Tuning a minibinder against D-aminoacyl-tRNA deacylase

The target was D-aminoacyl-tRNA deacylase from Streptophytina: MNSVACPSCCSIIRTKHRSVSRRRAQVRAMRAIVQRVSSASVEVEGRIVSEIGPGLLVLVGVHESDTDSDADYICRKVLNMRLFPNETTGRAWDQSVVQKNYGVLLVSQFTLYGILKGNKPDFHVAMPPQKAKPFYASFVDRFRTSYNPDAIKDGVFGAMMKVNLVNDGPVTMQLDSSQPSKNAKDGMEEP

The starting design was a helical minibinder of 65 residues: DEENELTEEEDEEFTRAWMKLRQMLVEKYGYEEGRKRFAVVFEEDNEREQFNLVKRMIKELEAQQ

Predicted complex (target, then binder):
């Protein structure tokens, strides 16, 4: 049932107040790019500092507004998503990384918040490094307390990292912790 | 709409419950044993069952306090 009474009224009012929130529809979400891999590793200054065999490589962006709830959401989804086949039954998309007992390599990636101004990227919405470092460490710890800590690897926050991977599929998933704002329906009046 | 799918409100509640259970288990049993006890949640087939199990485990732990 469409309760919108008048297209012209609806357009004016909803566009006005919703567009302020949605013009600011900035990335208010923790983001992850999840790739299914047969292997992955992180190299810093010519040395492999972490690696996994089969599992998930997770590139994680932290938004300046992210909270513990965002981190828990991403952790829960990464550990539960069914990206692996069941080798016994042959079913595709049937098992999680946890059910396979596979590894998870977490890599901090603030550039997931890149916005192009012309050809030049801008990353101003990413959480500042001083705050992001402890937040990210806590995020990694969530994985270690939720799953096998020996299976959870991470890179070096803030370092120039070379990330090696063999994407197995390929399979790449995008996650974010935001929900479309329910406040869009609450009358989002601009101050 | 399967009853297995969580509403947006339930999904947010599940995230909070997930965090709470993980913390309670680690605080009570330490990292190793807490993690092992938490692992049963991954055995449930769908999010509704996981959510229900997490809530039940929290209530049981609270009753032991």
């Amino acid at each position: 049932m469409n309760s919108v009474a008048c297209p012209s009224c609806c357009s004016i009012i909803r566009t006005k107040h919703r567009s302020v929130s949605r013009r600011r529809a900035q990335v208010r979400a923790m983001r992850a790019i999840v790739q299914r891999v047969s292997s992955a590793s992180v190299e810093v200054e010519g040395r492999i500092v972490s690696e996994i065999g089969p599992g998930l490589l997770v590139l994680v962006g932290v938004h300046e507004s992210d909270t513990d709830s965002d981190a828990d959401y991403i952790c829960r989804k990464v550990l539960n998503m069914r990206l692996f086949p069941n080798e016994t039954t042959g079913r595709a998309w049937d098992q999680s990384v946890v059910q396979k007992n596979y590894g998870v390599l977490l890599v901090s990636q603030f550039t997931l918040y890149g916005i192009l101004k012309g050809n030049k990227p801008d990353f101003h919405v990413a959480m500042p490094p001083q705050k992001a470092k402890p937040f990210y460490a806590s995020f990694v710890d969530r994985f270690r307390t939720s799953y096998n800590p020996d299976a959870i690897k991470d890179g070096v926050f803030g370092a120039m990292m070379k990330v090696n991977l063999v994407n197995d599929g390929p399979v790449t998933m995008q996650l974010d912790s935001s929900q479309p704002s329910k406040n869009a329906k609450d009358g989002m009046e601009e101050p | 709409d399967e009853e297995n799918e969580l509403t947006e409100e339930e999904d947010e509640e599940f995230t909070r419950a997930w965090m709470k259970l993980r913390q309670m288990l680690v605080e009570k049993y330490g990292y190793e044993e807490g993690r092992k006890r938490f692992a049963v949640v991954f055995e449930e087939d769908n999010e509704r069952e996981q959510f229900n199990l997490v809530k039940r485990m929290i209530k049981e732990l609270e009753a032991q306090q």

The site centred on two helical stretches of the target. One carried Asp72, Arg76, Leu79 and Asn80, with Arg82 in the loop beyond and Val98 nearby; the other ran from Asp141 to Ser146. The binder's first helix lay against target Asp72 and Arg76, its second reached Ser146 and Val98, and its third met Lys77 and Asn80.

All structures and outcomes here were model predictions, untested by experiment. Each trial altered the best design so far, called the reference, and was judged against it.

Trial 1 combined T15Y and F38T. Binder Thr15 had packed against target Asp72 and Tyr73 and hydrogen-bonded to Arg76, while binder Phe38 rested on target Ser146. With these substitutions, predicted binding went down sharply. No reliable pose emerged. Tyrosine may have crowded a snug spot, or threonine left a gap, but the two effects could not be separated.

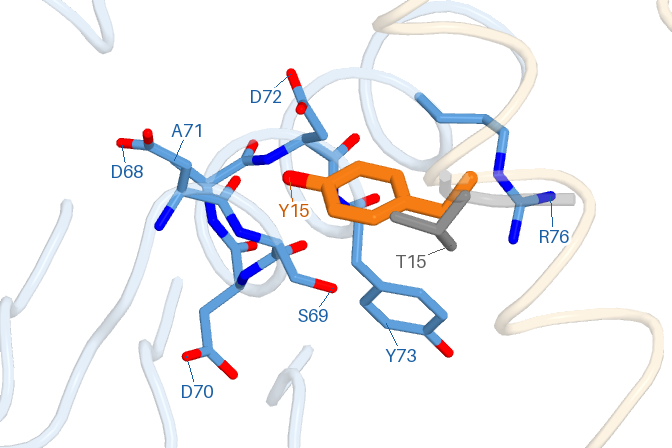
T15Y near target Asp72, Tyr73 and Arg76, with the variant laid onto the reference pose; the old side chain is gray, the new one orange and target residues blue. These views use one predicted model apiece and draw its polar contacts as dashes; the text counts only contacts that most of the models share.

Trial 2 paired F14S with F42H. Binder Phe14 had leaned on target Arg76, and binder Phe42 on target Leu79, Asn80 and Val98. When these were introduced, binding was predicted to weaken. Ser14 only grazed Arg76. His42 kept Val98 and hydrogen-bonded to the target's Ser146 backbone, but left Leu79 and Asn80. The new bond probably could not repay the lost packing.

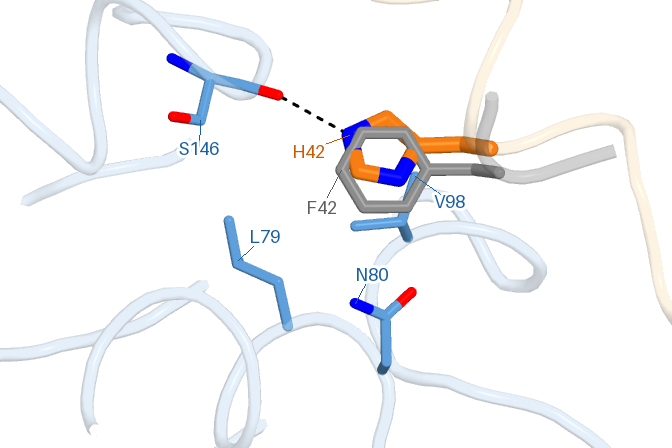
F42H among target Leu79, Asn80, Val98 and Ser146.

Trial 3 made E8K and F42R, replacing a glutamate salt-bridged to target Lys182 and the ring beside target Leu79 and Val98. Once they were in, the modelled interaction weakened greatly, and the binder could not be placed with confidence. Lysine facing lysine, or a charge in a partly hydrophobic patch, could each have been responsible.

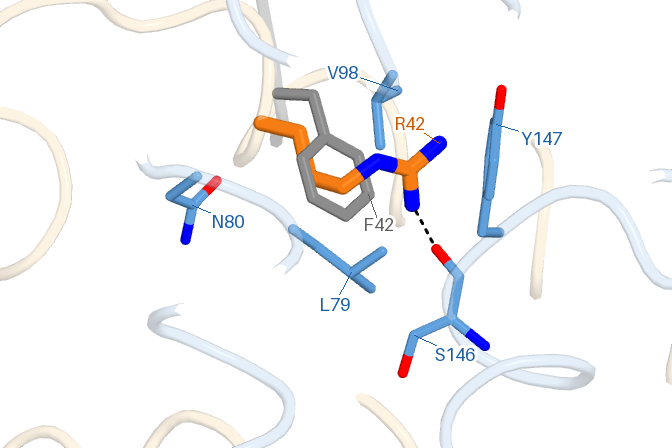
F42R with target Leu79, Asn80, Val98, Ser146 and Tyr147.

Trial 4 was R22Y. Binder Arg22 had formed a salt bridge with target Asp72, hydrogen-bonded to Thr145, and packed along Thr145, Ser146 and the like-charged Arg142. Predicted binding fell steeply, leaving no trustworthy pose. Arginine's long chain and charged tip had linked both target helices, a job that a stiff, neutral ring presumably could not do.

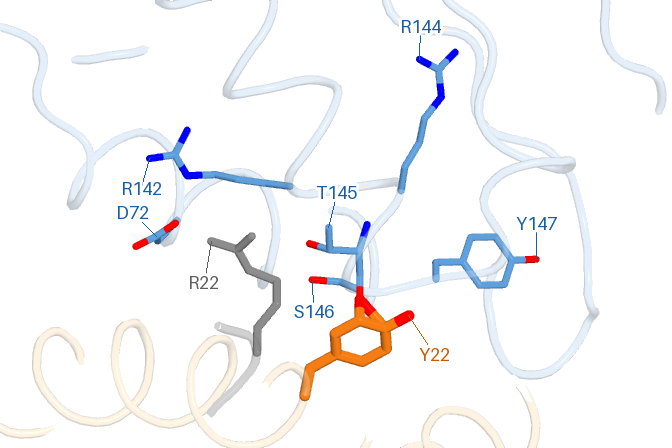
R22Y beside target Asp72, Arg142, Thr145 and Ser146.

Trial 5 was F38Y, adding a hydroxyl to the ring that rested on target Ser146. Binding was expected to become much weaker, and the pose was uncertain. That contact alone did not explain so large an effect, though the hydroxyl may have lacked room or a hydrogen-bond partner.

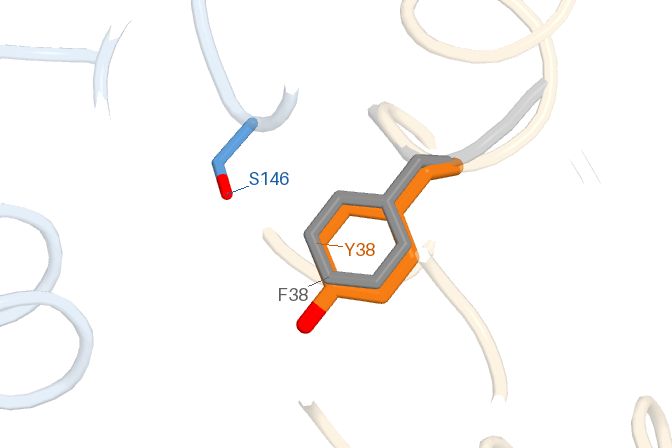
F38Y near target Ser146, with the variant laid onto the reference pose.

Trial 6 joined R35Q and F42M. Binder Arg35 had lain across target Thr145, Tyr147, Asn148 and Pro149, and binder Phe42 against Leu79, Asn80 and Val98. The computed interaction weakened. Gln35 made only glancing contacts, while Met42 packed on target Asn80 and Gln99 and made a backbone hydrogen bond to Arg82. Binder Arg22 and Tyr31 both left target Thr145. Despite gains, including a salt bridge from binder Asp45 to target Arg82, the loosening around Thr145 may have mattered more.

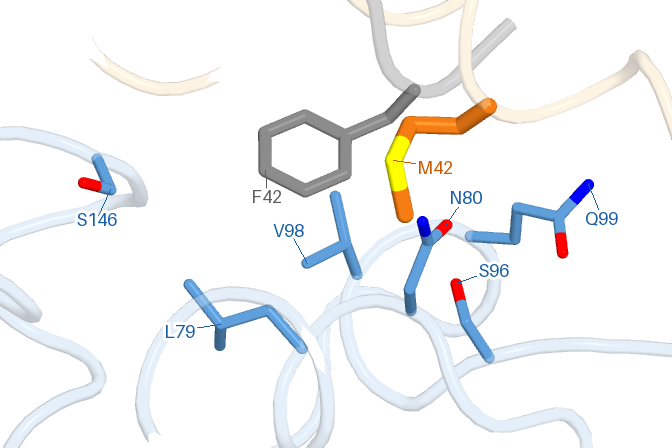
F42M among target Leu79, Asn80, Val98 and Gln99.

Trial 7 introduced D11G and F14H. Both old residues had held target Arg76, Asp11 by a salt bridge and Phe14 by packing. Predicted binding dropped a long way. Gly11 offered just a backbone hydrogen bond to that arginine, although His14 still packed against it and added a hydrogen bond. Likely costs were the lost charge pairing and glycine's tendency to loosen a helix, but neither substitution was tried alone.

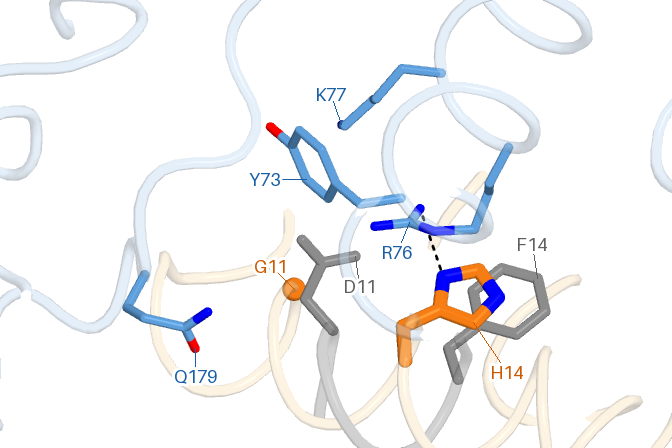
D11G and F14H around target Tyr73, Arg76 and Lys77.

Trial 8 made D45Q and Q50N. Binder Asp45, in a loop, had a backbone hydrogen bond with target Arg82, and binder Gln50 hydrogen-bonded to target Asn80. Binding was predicted to stay about the same. The shorter Asn50 lost steady contact, while Gln45 packed on Arg82 and bonded to the target's Asp94 backbone. Gains and losses may have cancelled, and the reference was retained.

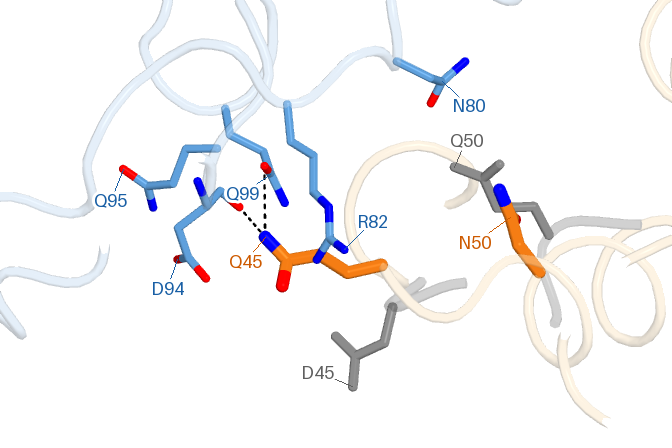
D45Q and Q50N near target Asn80, Arg82 and Asp94.

Trial 9 was F42Y, at the ring packed against target Leu79, Asn80 and Val98. Once it was introduced, the modelled interaction strengthened, and this design became the reference. Tyr42 kept that packing, hydrogen-bonded to the target's Ser146 backbone and made a backbone hydrogen bond to Gln99. Binder Arg22 switched its hydrogen bond from target Thr145 to Ser146. Tyrosine apparently succeeded by adding polar contact while preserving the packing, whereas histidine had surrendered part of it.

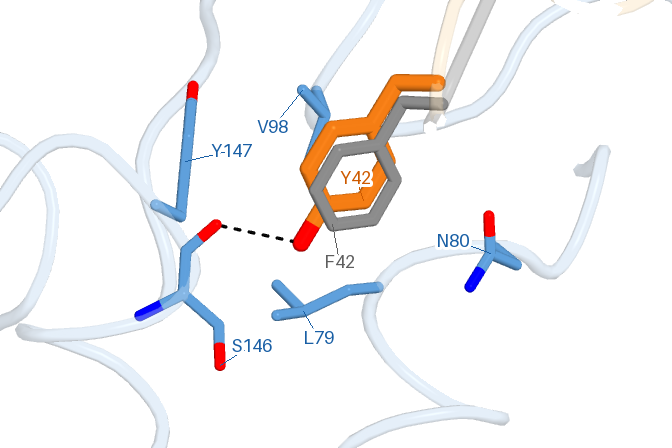
F42Y among target Leu79, Asn80, Val98 and Ser146.

Trial 10 was R16E, reversing a charge on the first helix that had no lasting target contact. Predicted binding stayed put, as did the reference. Glu16 was equally detached, which probably explained the indifference.

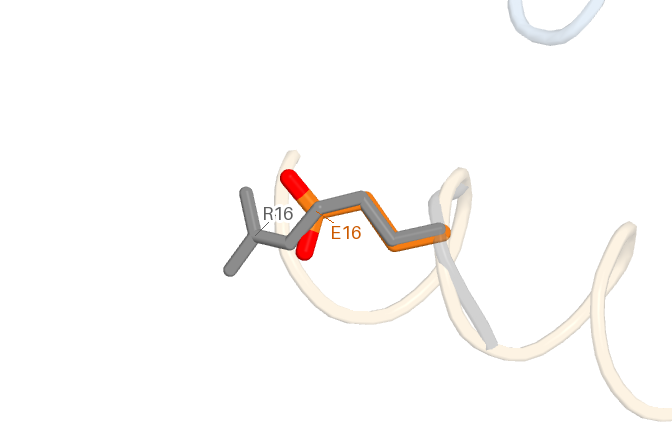
R16E, with no target residue close enough to draw.

Trial 11 combined R22E and F38L, replacing the arginine paired with target Asp72 and the ring on target Ser146. Binding was predicted to weaken severely. The binder adopted a different pose, with Glu22 near the like-charged target Asp68 and Asp72, and Leu38 just brushing Asp72. Repulsion in place of a salt bridge was a plausible cause, though leucine may have contributed.

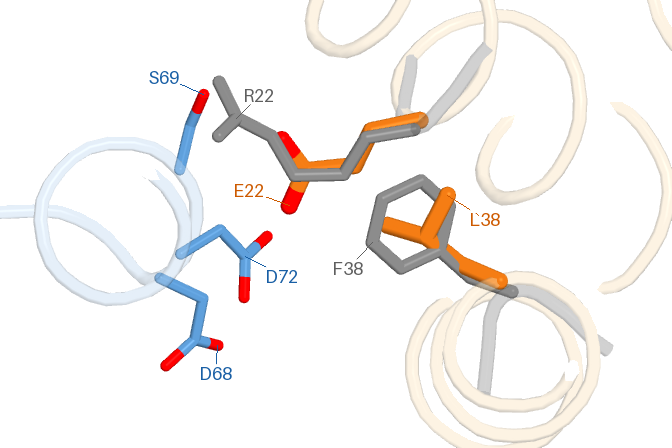
R22E and F38L near target Asp68, Ser69 and Asp72, with the old binder laid onto the new pose.

Trial 12 paired D45E with V54A. In the current reference, binder Asp45 only skimmed target Arg82, and Val54, on the third helix, had no steady target contact. The computed interaction strengthened, so both substitutions were carried forward. Glu45 made a backbone hydrogen bond with Arg82, while Ala54 stayed clear of the target. A better-seated loop might explain the gain, but so might an indirect effect of alanine.

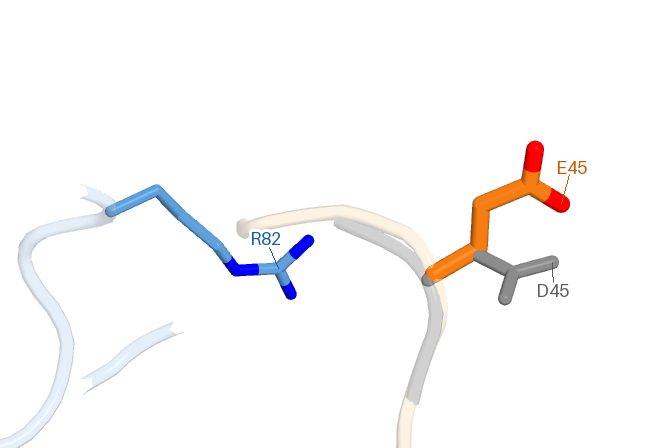
D45E beside target Arg82.

Trial 13 made Q50N alone, shortening the side chain bonded to target Asn80. Predicted binding went far down. Asn50 lost contact, and binder Glu45 lost its bond to target Arg82 and lay near the like-charged Asp94. Asparagine seemed too short to reach Asn80. In trial 8, Gln45's new contacts may have masked that loss, although the reference had also changed since then.

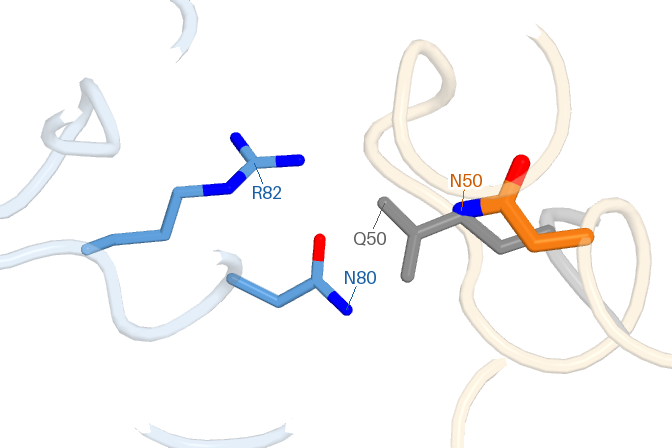
Q50N near target Asn80 and Arg82.

Trial 14 introduced E8A and Y31R. Binder Glu8 now only brushed target Ser181, Ala184 and Lys185, while binder Tyr31 packed on target Thr145 and Pro149 and bonded to the Arg144 backbone. Binding was predicted to improve, giving a new reference. Ala8 made no steady contact, and Arg31 formed a salt bridge with target Asp141. Binder Val26 now packed on target Thr145, though some contacts faded, including binder Tyr42's with Leu79. The salt bridge was the likeliest benefit, but it was not isolated.

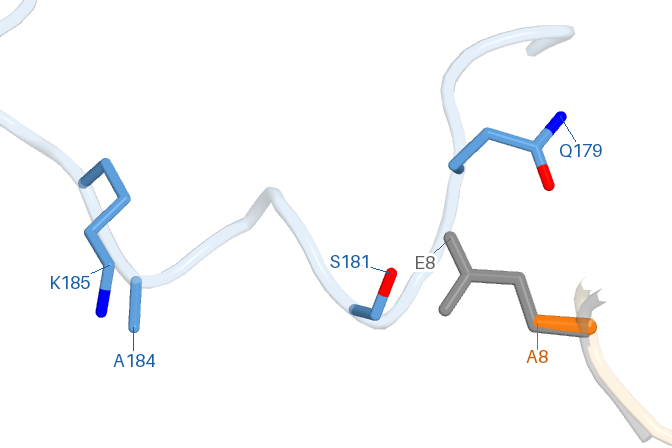
E8A near target Gln179, Ser181, Ala184 and Lys185.

Trial 15 was M19N, where methionine had packed against target Asp68 and Asp72. The modelled interaction persisted largely unaltered, and methionine was kept. Asn19 packed on and hydrogen-bonded to Asp72, but binder Trp18 lost its packing there and Arg22 its salt bridge. One polar contact may simply have stood in for another.

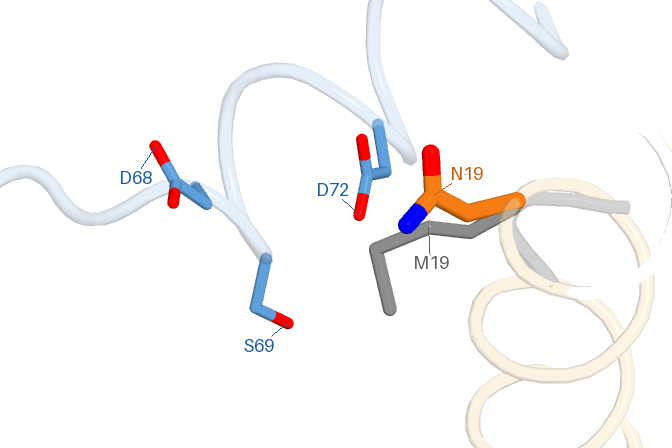
M19N beside target Asp68, Ser69 and Asp72.

Trial 16 made E5I and T7S in the binder's opening loop, where neither residue held the target. Predicted binding barely moved, and the reference stood. The new residues also stayed out of contact, and binder Glu12's loss of packing on target Gln179 appeared to cost little.

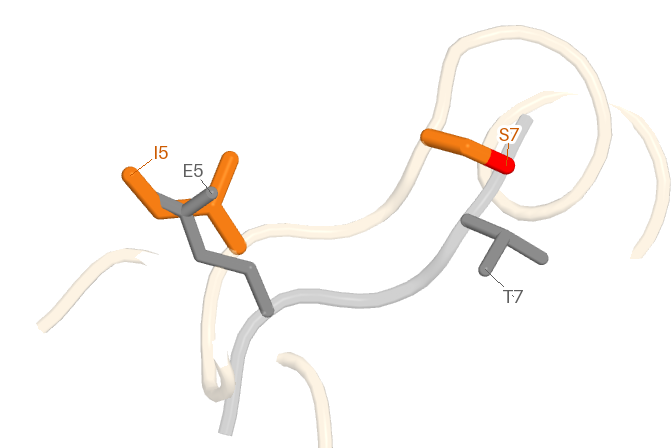
E5I and T7S, with no target residue close enough to draw.

Trial 17 paired E5I, at that free loop position, with E12A. Binder Glu12 had packed on and hydrogen-bonded to target Gln179. Binding was expected to remain much the same, so neither was adopted. Both new residues lacked steady contacts, suggesting that the bond to Gln179 was dispensable.

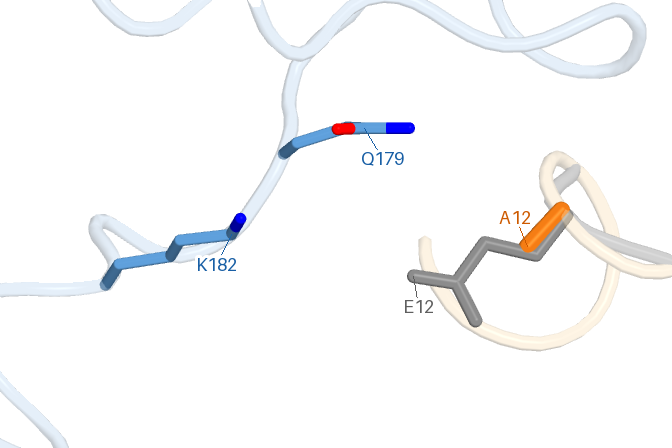
E12A near target Gln179 and Lys182.

Trial 18 was Q50F, replacing the amide bonded to target Asn80. The computed interaction weakened greatly. Phe50 scarcely reached Asn80, and binder Tyr42 lost its packing on target Ser146. The ring could not supply glutamine's hydrogen bond, and its bulk may have disturbed nearby packing.

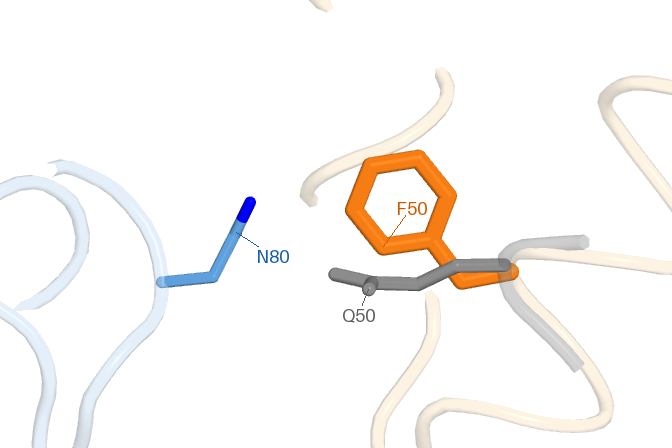
Q50F beside target Asn80.

The best design overall came from trial 14 and carried E8A, Y31R, F42Y, D45E and V54A. It had a confidently modelled interface and was predicted to bind far better than the start: DEENELTAEEDEEFTRAWMKLRQMLVEKYGREEGRKRFAVVYEEENEREQFNLAKRMIKELEAQQ

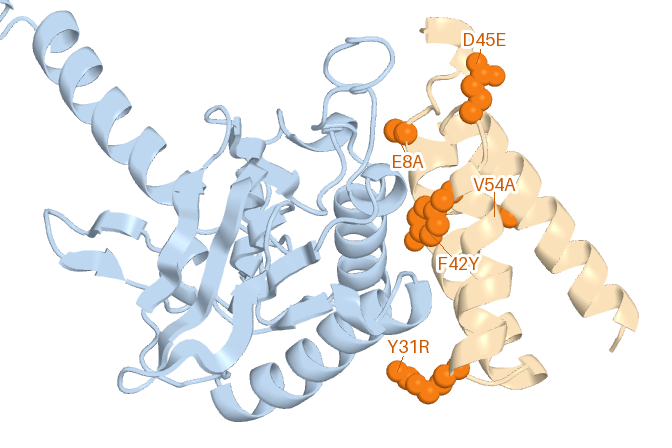
The whole final complex, with the target pale blue, the binder pale orange and side chains that differ from the start as orange spheres.

For this target, the predictions favored a long, positive side chain at binder position 22, spanning target Asp72 and the helix bearing Thr145. They favored phenylalanine at 38 against Ser146, tyrosine at 42 to combine packing with hydrogen bonding, and glutamine at 50 to reach Asn80. Evidence from paired substitutions supported keeping Asp11, Phe14 and Thr15 around target Arg76 and Arg35 across Thr145 to Pro149, and choosing Arg31 opposite target Asp141 and Glu45 beside Arg82. Binder Trp18 and Glu47 also held target Arg76 but were never varied. Positions 5, 7, 12, 16 and 19 tolerated the changes tried. The predictions argued against an aromatic or acidic residue at 22, a hydroxyl on the ring at 38, a shorter or bulky nonpolar residue at 50 and, less certainly, giving up the six-membered ring at 42.